# Fitting a nanobody to a helix-turn-helix protein

The surface this nanobody covers is helical, with many acidic side chains set among a few basic, polar and hydrophobic ones. It belongs to a helix-turn-helix conjugative transposon-like domain-containing protein from Bacillaceae, and the sequence shown may be a single domain. All structures and binding effects described here are inferred by computation, not observed in experiments.

Target sequence: MKEWRRLIEQAQEGHEASREKILEKLEPKINKSLRQTTYQNREDLKQELIIKTLTAIQEFDTRSVPGFWHFVQETAPPKAARQAGK

Starting nanobody: QVQLQESGGGLVQAGGSLRLSCAASGRTSSLNYMGWFRKAPGKEREFVAAINLYLGSTYYADSVKGRFAFSRDNAKNTVYLQMNSLKPEDTAVYYCVAKLSFSGDPSDESNYDYWGQGTQVTVSS

Residues are numbered sequentially along each chain, not by an antibody scheme. Each round makes a substitution in the incumbent, the best design so far, within one of its binding loops (CDR1, CDR2 or CDR3). The calculation cannot place the starting design on the target with confidence.

## Across the binding loops

Q: What does N52H, which puts an imidazole ring in place of an amide in CDR2, do to the starting design?

A: It ranks worse, and Asn52 stays. Neither version has a reliable placement on the target, so contacts cannot explain the difference.

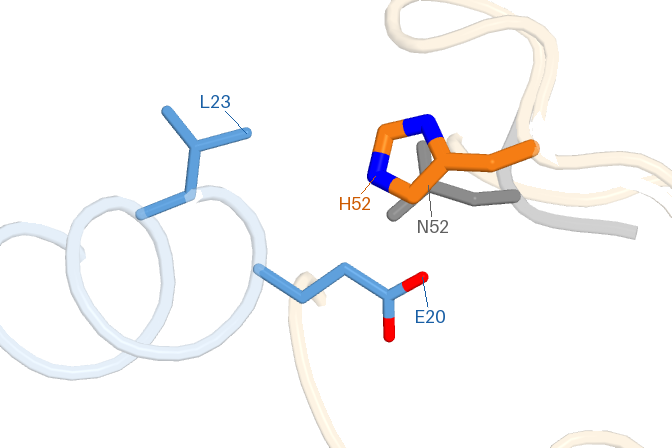
N52H is shown with target Glu20 and Leu23, the old side chain in gray, the new one in orange and the target's residues in blue. Only one of the repeated predictions is pictured each time, with dashes for its possible hydrogen bonds; the discussion ignores those that don't recur across predictions.

Q: How does F102L, an exchange of aromatic for aliphatic in CDR3, fare?

A: Predicted affinity falls, so Phe102 is kept. Both poses are uncertain, but since leucine is also nonpolar, the result suggests that hydrophobicity alone is not enough here.

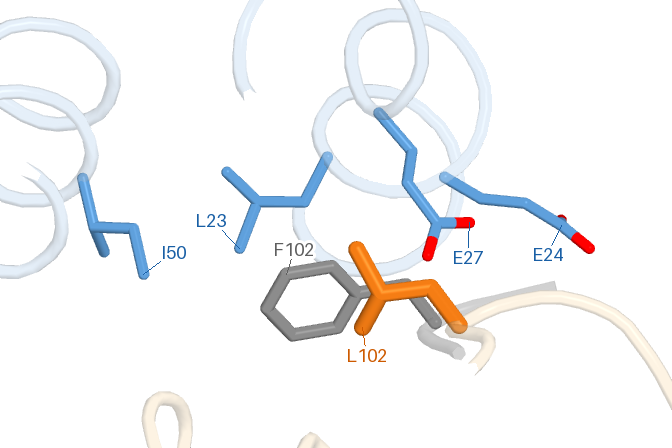
F102L is shown with target Leu23, Glu24, Glu27 and Ile50.

Q: What happens when Y33E brings a negative charge into CDR1?

A: The calculation disfavors it, and Tyr33 remains. An added carboxylate may be repelled by this acidic surface, or the ring may be missed. With no dependable pose before or after, both ideas are conjecture.

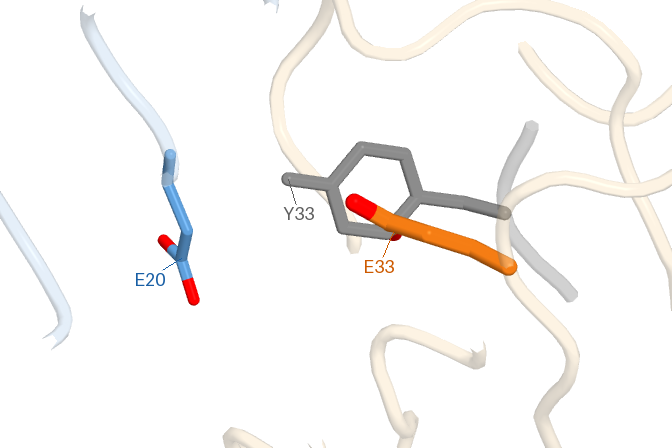
Y33E appears with target Glu20.

Q: What is the effect of L55Y, which gives CDR2 a larger, aromatic side chain?

A: The predicted effect is negative, and the substitution is dropped. The extra bulk may be hard to accommodate, although neither complex is modelled well enough to show it.

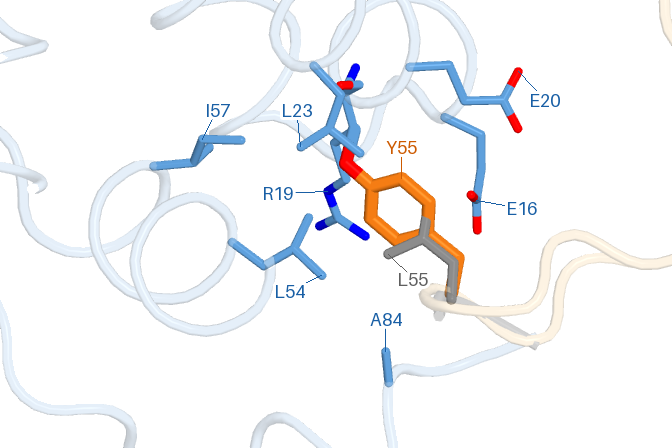
L55Y is shown with the old binder laid onto the new pose, among target residues including Glu16, Arg19, Glu20, Leu23 and Leu54.

Q: How does Y54R, trading a CDR2 ring for a positive charge, compare with the incumbent?

A: It ranks worse, so the binder keeps Tyr54. The placement stays unresolved and offers no explanation, but a positive charge is evidently no automatic gain against an acidic surface.

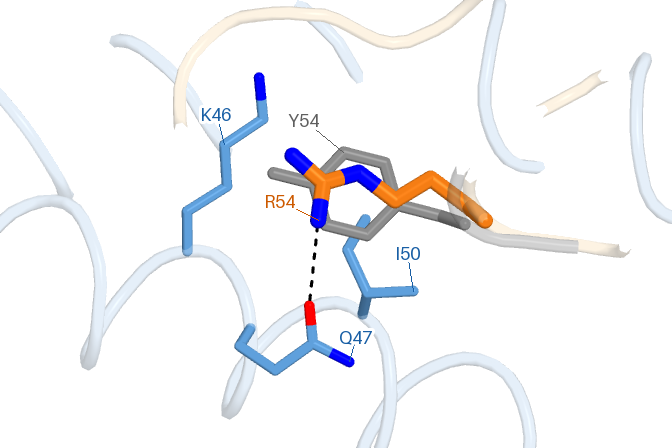
Y54R is drawn with target Lys46, Gln47 and Ile50.

Q: What follows from S103A, which removes a hydroxyl from CDR3?

A: The ranking is essentially unchanged. The variant does acquire a credible pose, with Ala103 resting against target Glu24, but this brings no clear advantage, and the incumbent keeps Ser103.

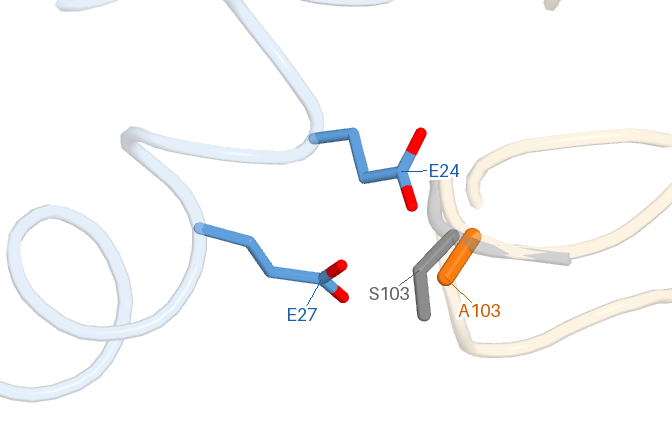
S103A is shown with target Glu24 and Glu27.

Q: What about F102Y, which adds a hydroxyl to the CDR3 phenylalanine?

A: It is predicted to diminish binding and is set aside. There are no trustworthy contacts to compare. Taken with the leucine result, it suggests that position 102 prefers a ring with no polar tip.

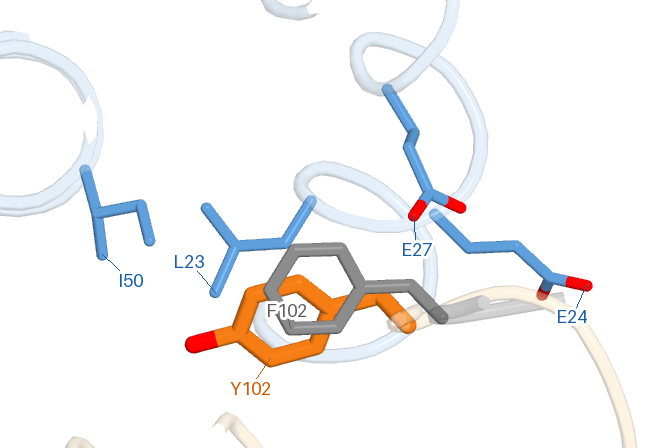
F102Y appears with target Leu23, Glu24, Glu27 and Ile50.

## CDR2 and the helix around target Glu20

Q: How does the design respond to S57Y, a large ring in place of a small polar group?

A: Predicted affinity holds about level, and the substitution is not adopted. The binder's position remains uncertain, so the most one can infer is that bulk is tolerated here without being rewarded.

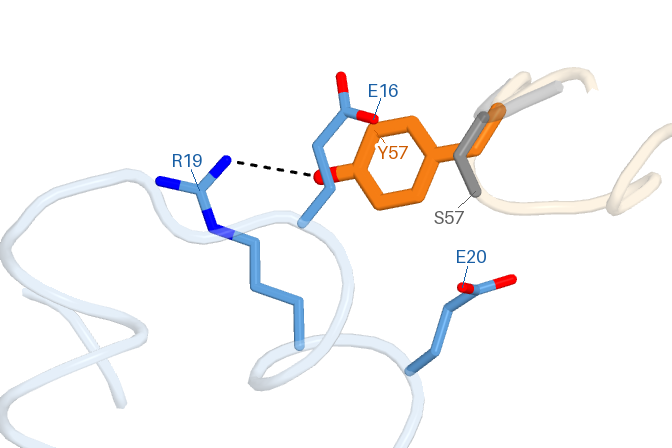
S57Y is drawn with target Glu16, Arg19 and Glu20.

Q: What does N52F, a nonpolar ring in place of asparagine, do?

A: It is disfavored by the calculation, leaving Asn52 in place. Again no firm pose emerges. Histidine and phenylalanine both rank below asparagine, which hints at limited room or a need for the amide.

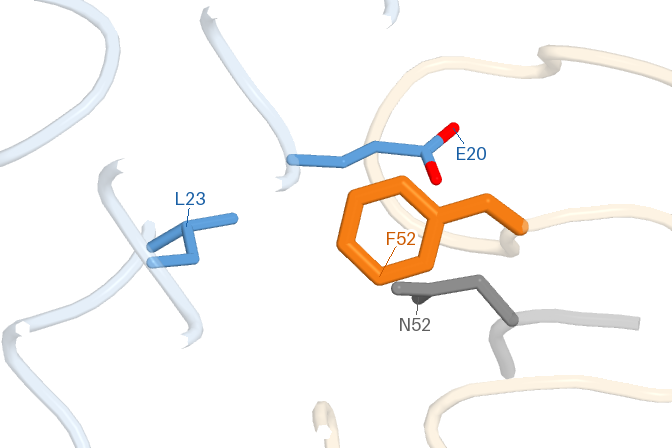
N52F is shown with target Glu20 and Leu23.

Q: What comes of S57R, which introduces a long, positively charged side chain?

A: Predicted affinity rises, and this design becomes the incumbent. Where the serine version has no settled placement, Arg57 lies along target Glu16, Ala17 and Glu20 and forms a salt bridge with Glu20. Since tyrosine makes no difference here, the gain probably reflects a positive charge reaching an acidic patch more than it reflects size.

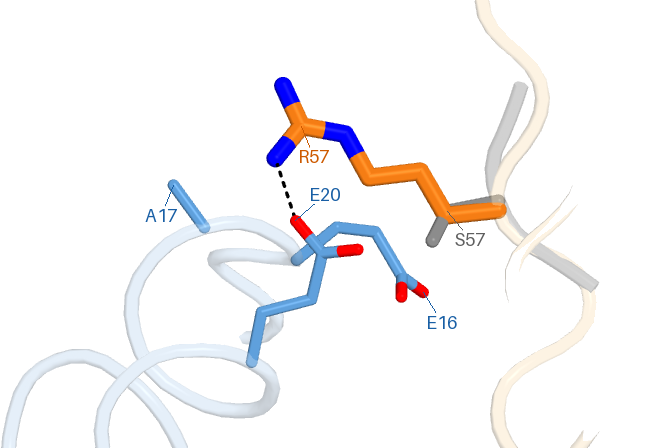
S57R appears with target Glu16, Ala17 and Glu20.

Q: How does Y59H, a swap to a smaller polar ring, rank?

A: It ranks about the same, and Tyr59 stays. The tyrosine hydrogen-bonds to target Glu20 and also leans against it, while histidine keeps only the hydrogen bond. That bond may therefore be the more important part of the interaction.

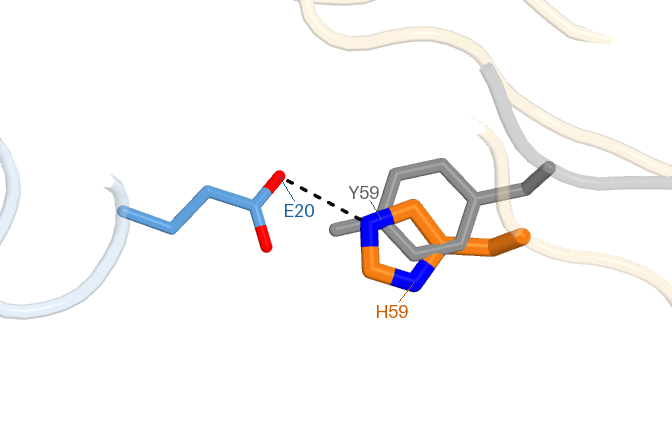
Y59H is drawn with target Glu20.

Q: What happens when L55A trims a leucine down to a methyl group?

A: The calculation favors it, and Ala55 is carried forward. Leu55 touches target Arg19, Glu20, Leu23 and Leu54. Alanine gives up the target leucines, stays against Arg19 and Glu20, and gains a hydrogen bond from its backbone to Arg19. Elsewhere, binder Arg27 loses contact with target Tyr39.

With tyrosine ranking below leucine and alanine above it, a plausible reading is that a small side chain lets the loop's backbone approach the helix.

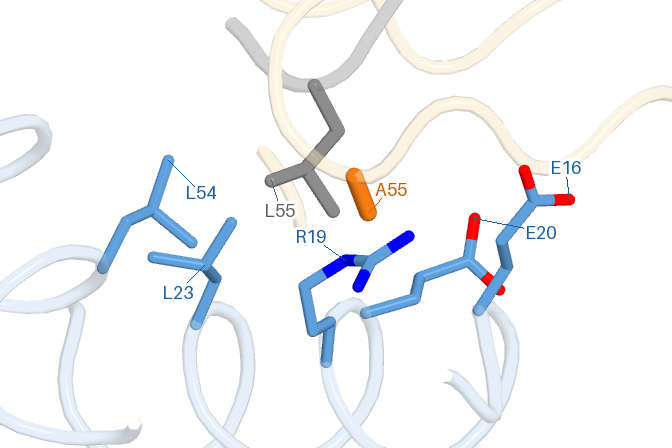
L55A is shown with target Glu16, Arg19, Glu20, Leu23 and Leu54.

## The acidic patches at either end of the site

Q: What is the result of S29K, which places a lysine in CDR1?

A: It is predicted to boost binding and joins the incumbent. Ser29 touches only target Gln47, whereas Lys29 also reaches Glu43 and Asp44, forming a salt bridge with Asp44. Binder Arg27 also regains its contact with target Tyr39 and hydrogen-bonds to that residue's side chain and backbone. Charge pairing is a likely source of the gain, though the changes at Arg27 may contribute.

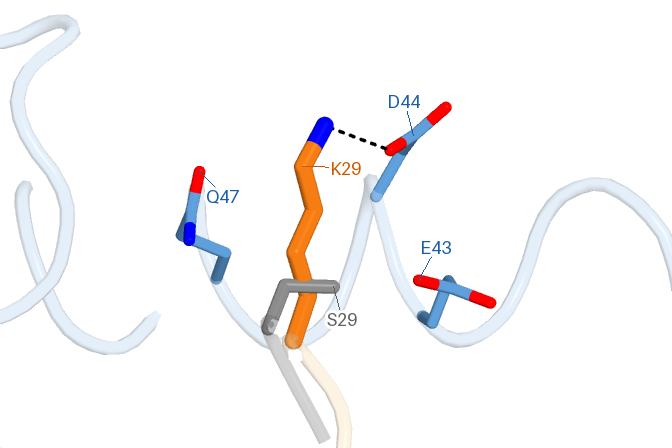
S29K appears with target Glu43, Asp44 and Gln47.

Q: Back in CDR2, how does R57K, one basic residue for another, compare?

A: The predicted effect is neutral, so Arg57 is retained. In the incumbent, arginine meets target Ala17 and Glu20 and forms a salt bridge with the latter. Lysine lies against Glu16, Ala17 and Glu20 without that bridge. A long, positive side chain near these glutamates seems to matter more than a particular pairing.

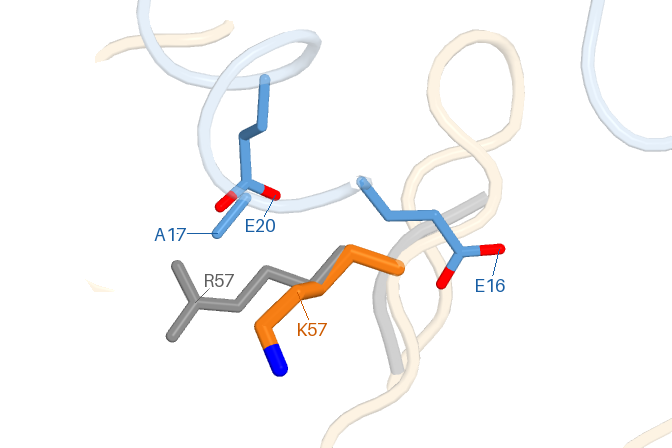
R57K is drawn with target Glu16, Ala17 and Glu20.

## The span from target Glu20 to Lys46 and Ile50

Q: What does L100F, a larger hydrophobic residue in CDR3, bring?

A: It ranks worse, and Leu100 stays. Either residue hydrogen-bonds to target Lys46 through its backbone, so the ring adds no contact of its own. Elsewhere, binder Asn32 loses its hydrogen bond to Lys46 while binder Tyr54 gains one to target Gln47. This exchange does not clearly explain the decline.

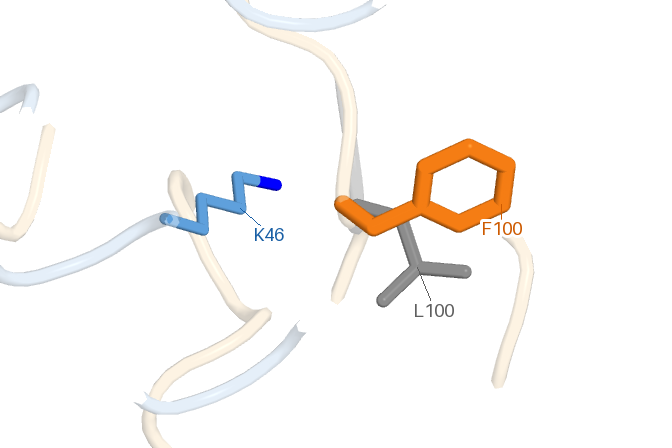
L100F is shown with target Lys46.

Q: How does Y59F, which removes the hydroxyl from a CDR2 tyrosine, turn out?

A: Predicted affinity falls, and Tyr59 is kept. Phenylalanine cannot make the hydrogen bond to target Glu20 and only grazes that residue. Binder Arg57 also fits less closely against Glu20, and hydrogen bonds are lost from binder Arg27 to target Tyr39 and from binder Asn32 to target Lys46. Since histidine preserves both the Glu20 bond and the ranking, position 59 appears to need a hydrogen-bond donor.

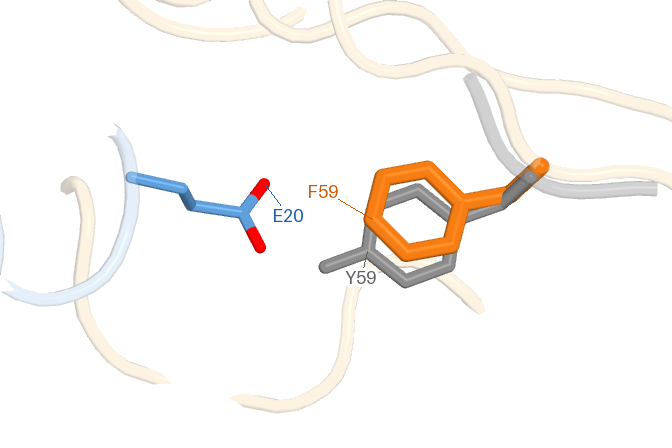
Y59F appears with target Glu20.

Q: What is the effect of Y54T, a short, branched side chain in place of a CDR2 ring?

A: It ranks far worse and is discarded. Binder Tyr54 sits against target Gln47 and Ile50, and with threonine the binder can no longer be placed reliably. Arginine is also disfavored here, so the broad aromatic face probably helps seat the loop on this helix.

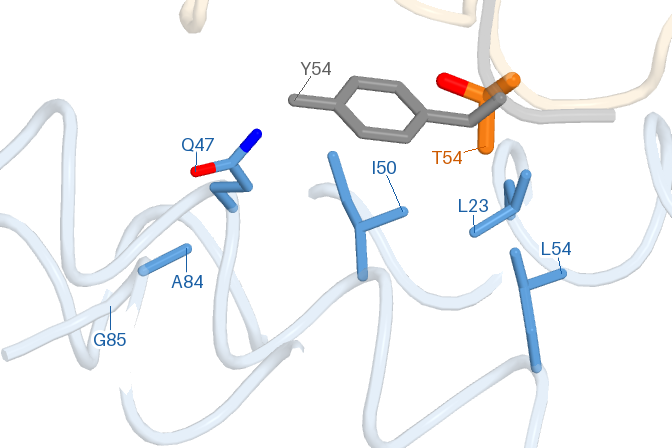
Y54T is drawn with target residues including Leu23, Gln47, Ile50 and Leu54.

Q: What happens with N32L, which replaces a CDR1 amide with a nonpolar group of similar size?

A: The predicted effect is positive, and Leu32 enters the incumbent. Asn32 hydrogen-bonds to target Lys46, whereas leucine merely brushes Glu27, Lys46 and Ile50, so its own contacts hardly explain the gain.

Other residues shift, however. Binder Tyr54 gains a hydrogen bond to target Gln47 and a contact with target Leu54, and binder Ser30 meets target Glu43 as binder Lys29 leaves it. Binder Arg27 loses its close fit against target Tyr39 and its bond to that residue's backbone. The benefit may come from this resettling of the loops.

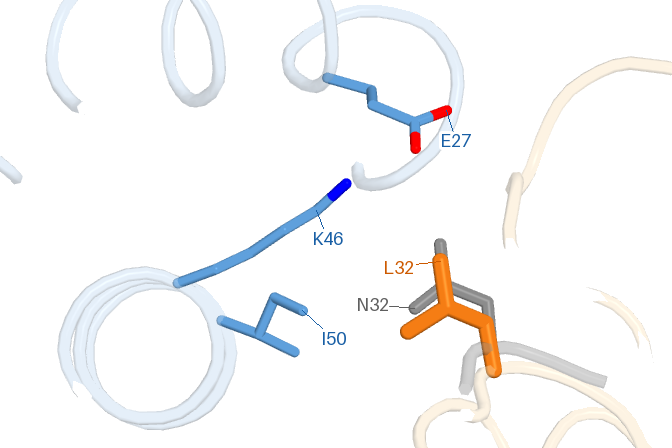
N32L is shown with target Glu27, Lys46 and Ile50.

## The whole interface

The best design overall carries S29K, N32L, L55A and S57R. It ranks far better than the start, and its interface is predicted with confidence.

Final nanobody: QVQLQESGGGLVQAGGSLRLSCAASGRTKSLLYMGWFRKAPGKEREFVAAINLYAGRTYYADSVKGRFAFSRDNAKNTVYLQMNSLKPEDTAVYYCVAKLSFSGDPSDESNYDYWGQGTQVTVSS

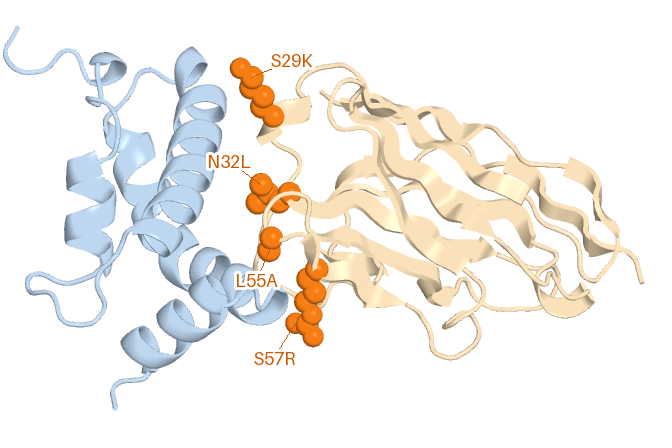
The final complex is shown with the target in pale blue, the binder in pale orange and the side chains that differ from the start as orange spheres.

The predictions favor a binder that surrounds target Glu20 with polar partners: hydrogen bonds from Tyr33, Asn52 and Tyr59, and a salt bridge from Arg57. Histidine at 59 or lysine at 57 serves about as well. Long, basic side chains also suit the other acidic patch, where binder Arg27 pairs with target Glu43 and binder Lys29 with target Asp44.

Between these patches, the calculation prefers aromatic rings. Binder Tyr54 covers target Gln47, Ile50 and Leu54, while binder Phe102 lies against target Leu23, Glu24, Glu27 and Ile50. Binder Ser101 and the backbone of Phe102 add hydrogen bonds to Glu27. A small residue is favored at binder position 55, whose backbone bonds to target Arg19, and leucine is favored over asparagine at 32, perhaps indirectly.

The predictions argue against an acidic residue at binder position 33, rings at 52, 55 or 100, loss of the donor at 59, and leucine or tyrosine in place of Phe102. Above all, they favor keeping the ring of Tyr54.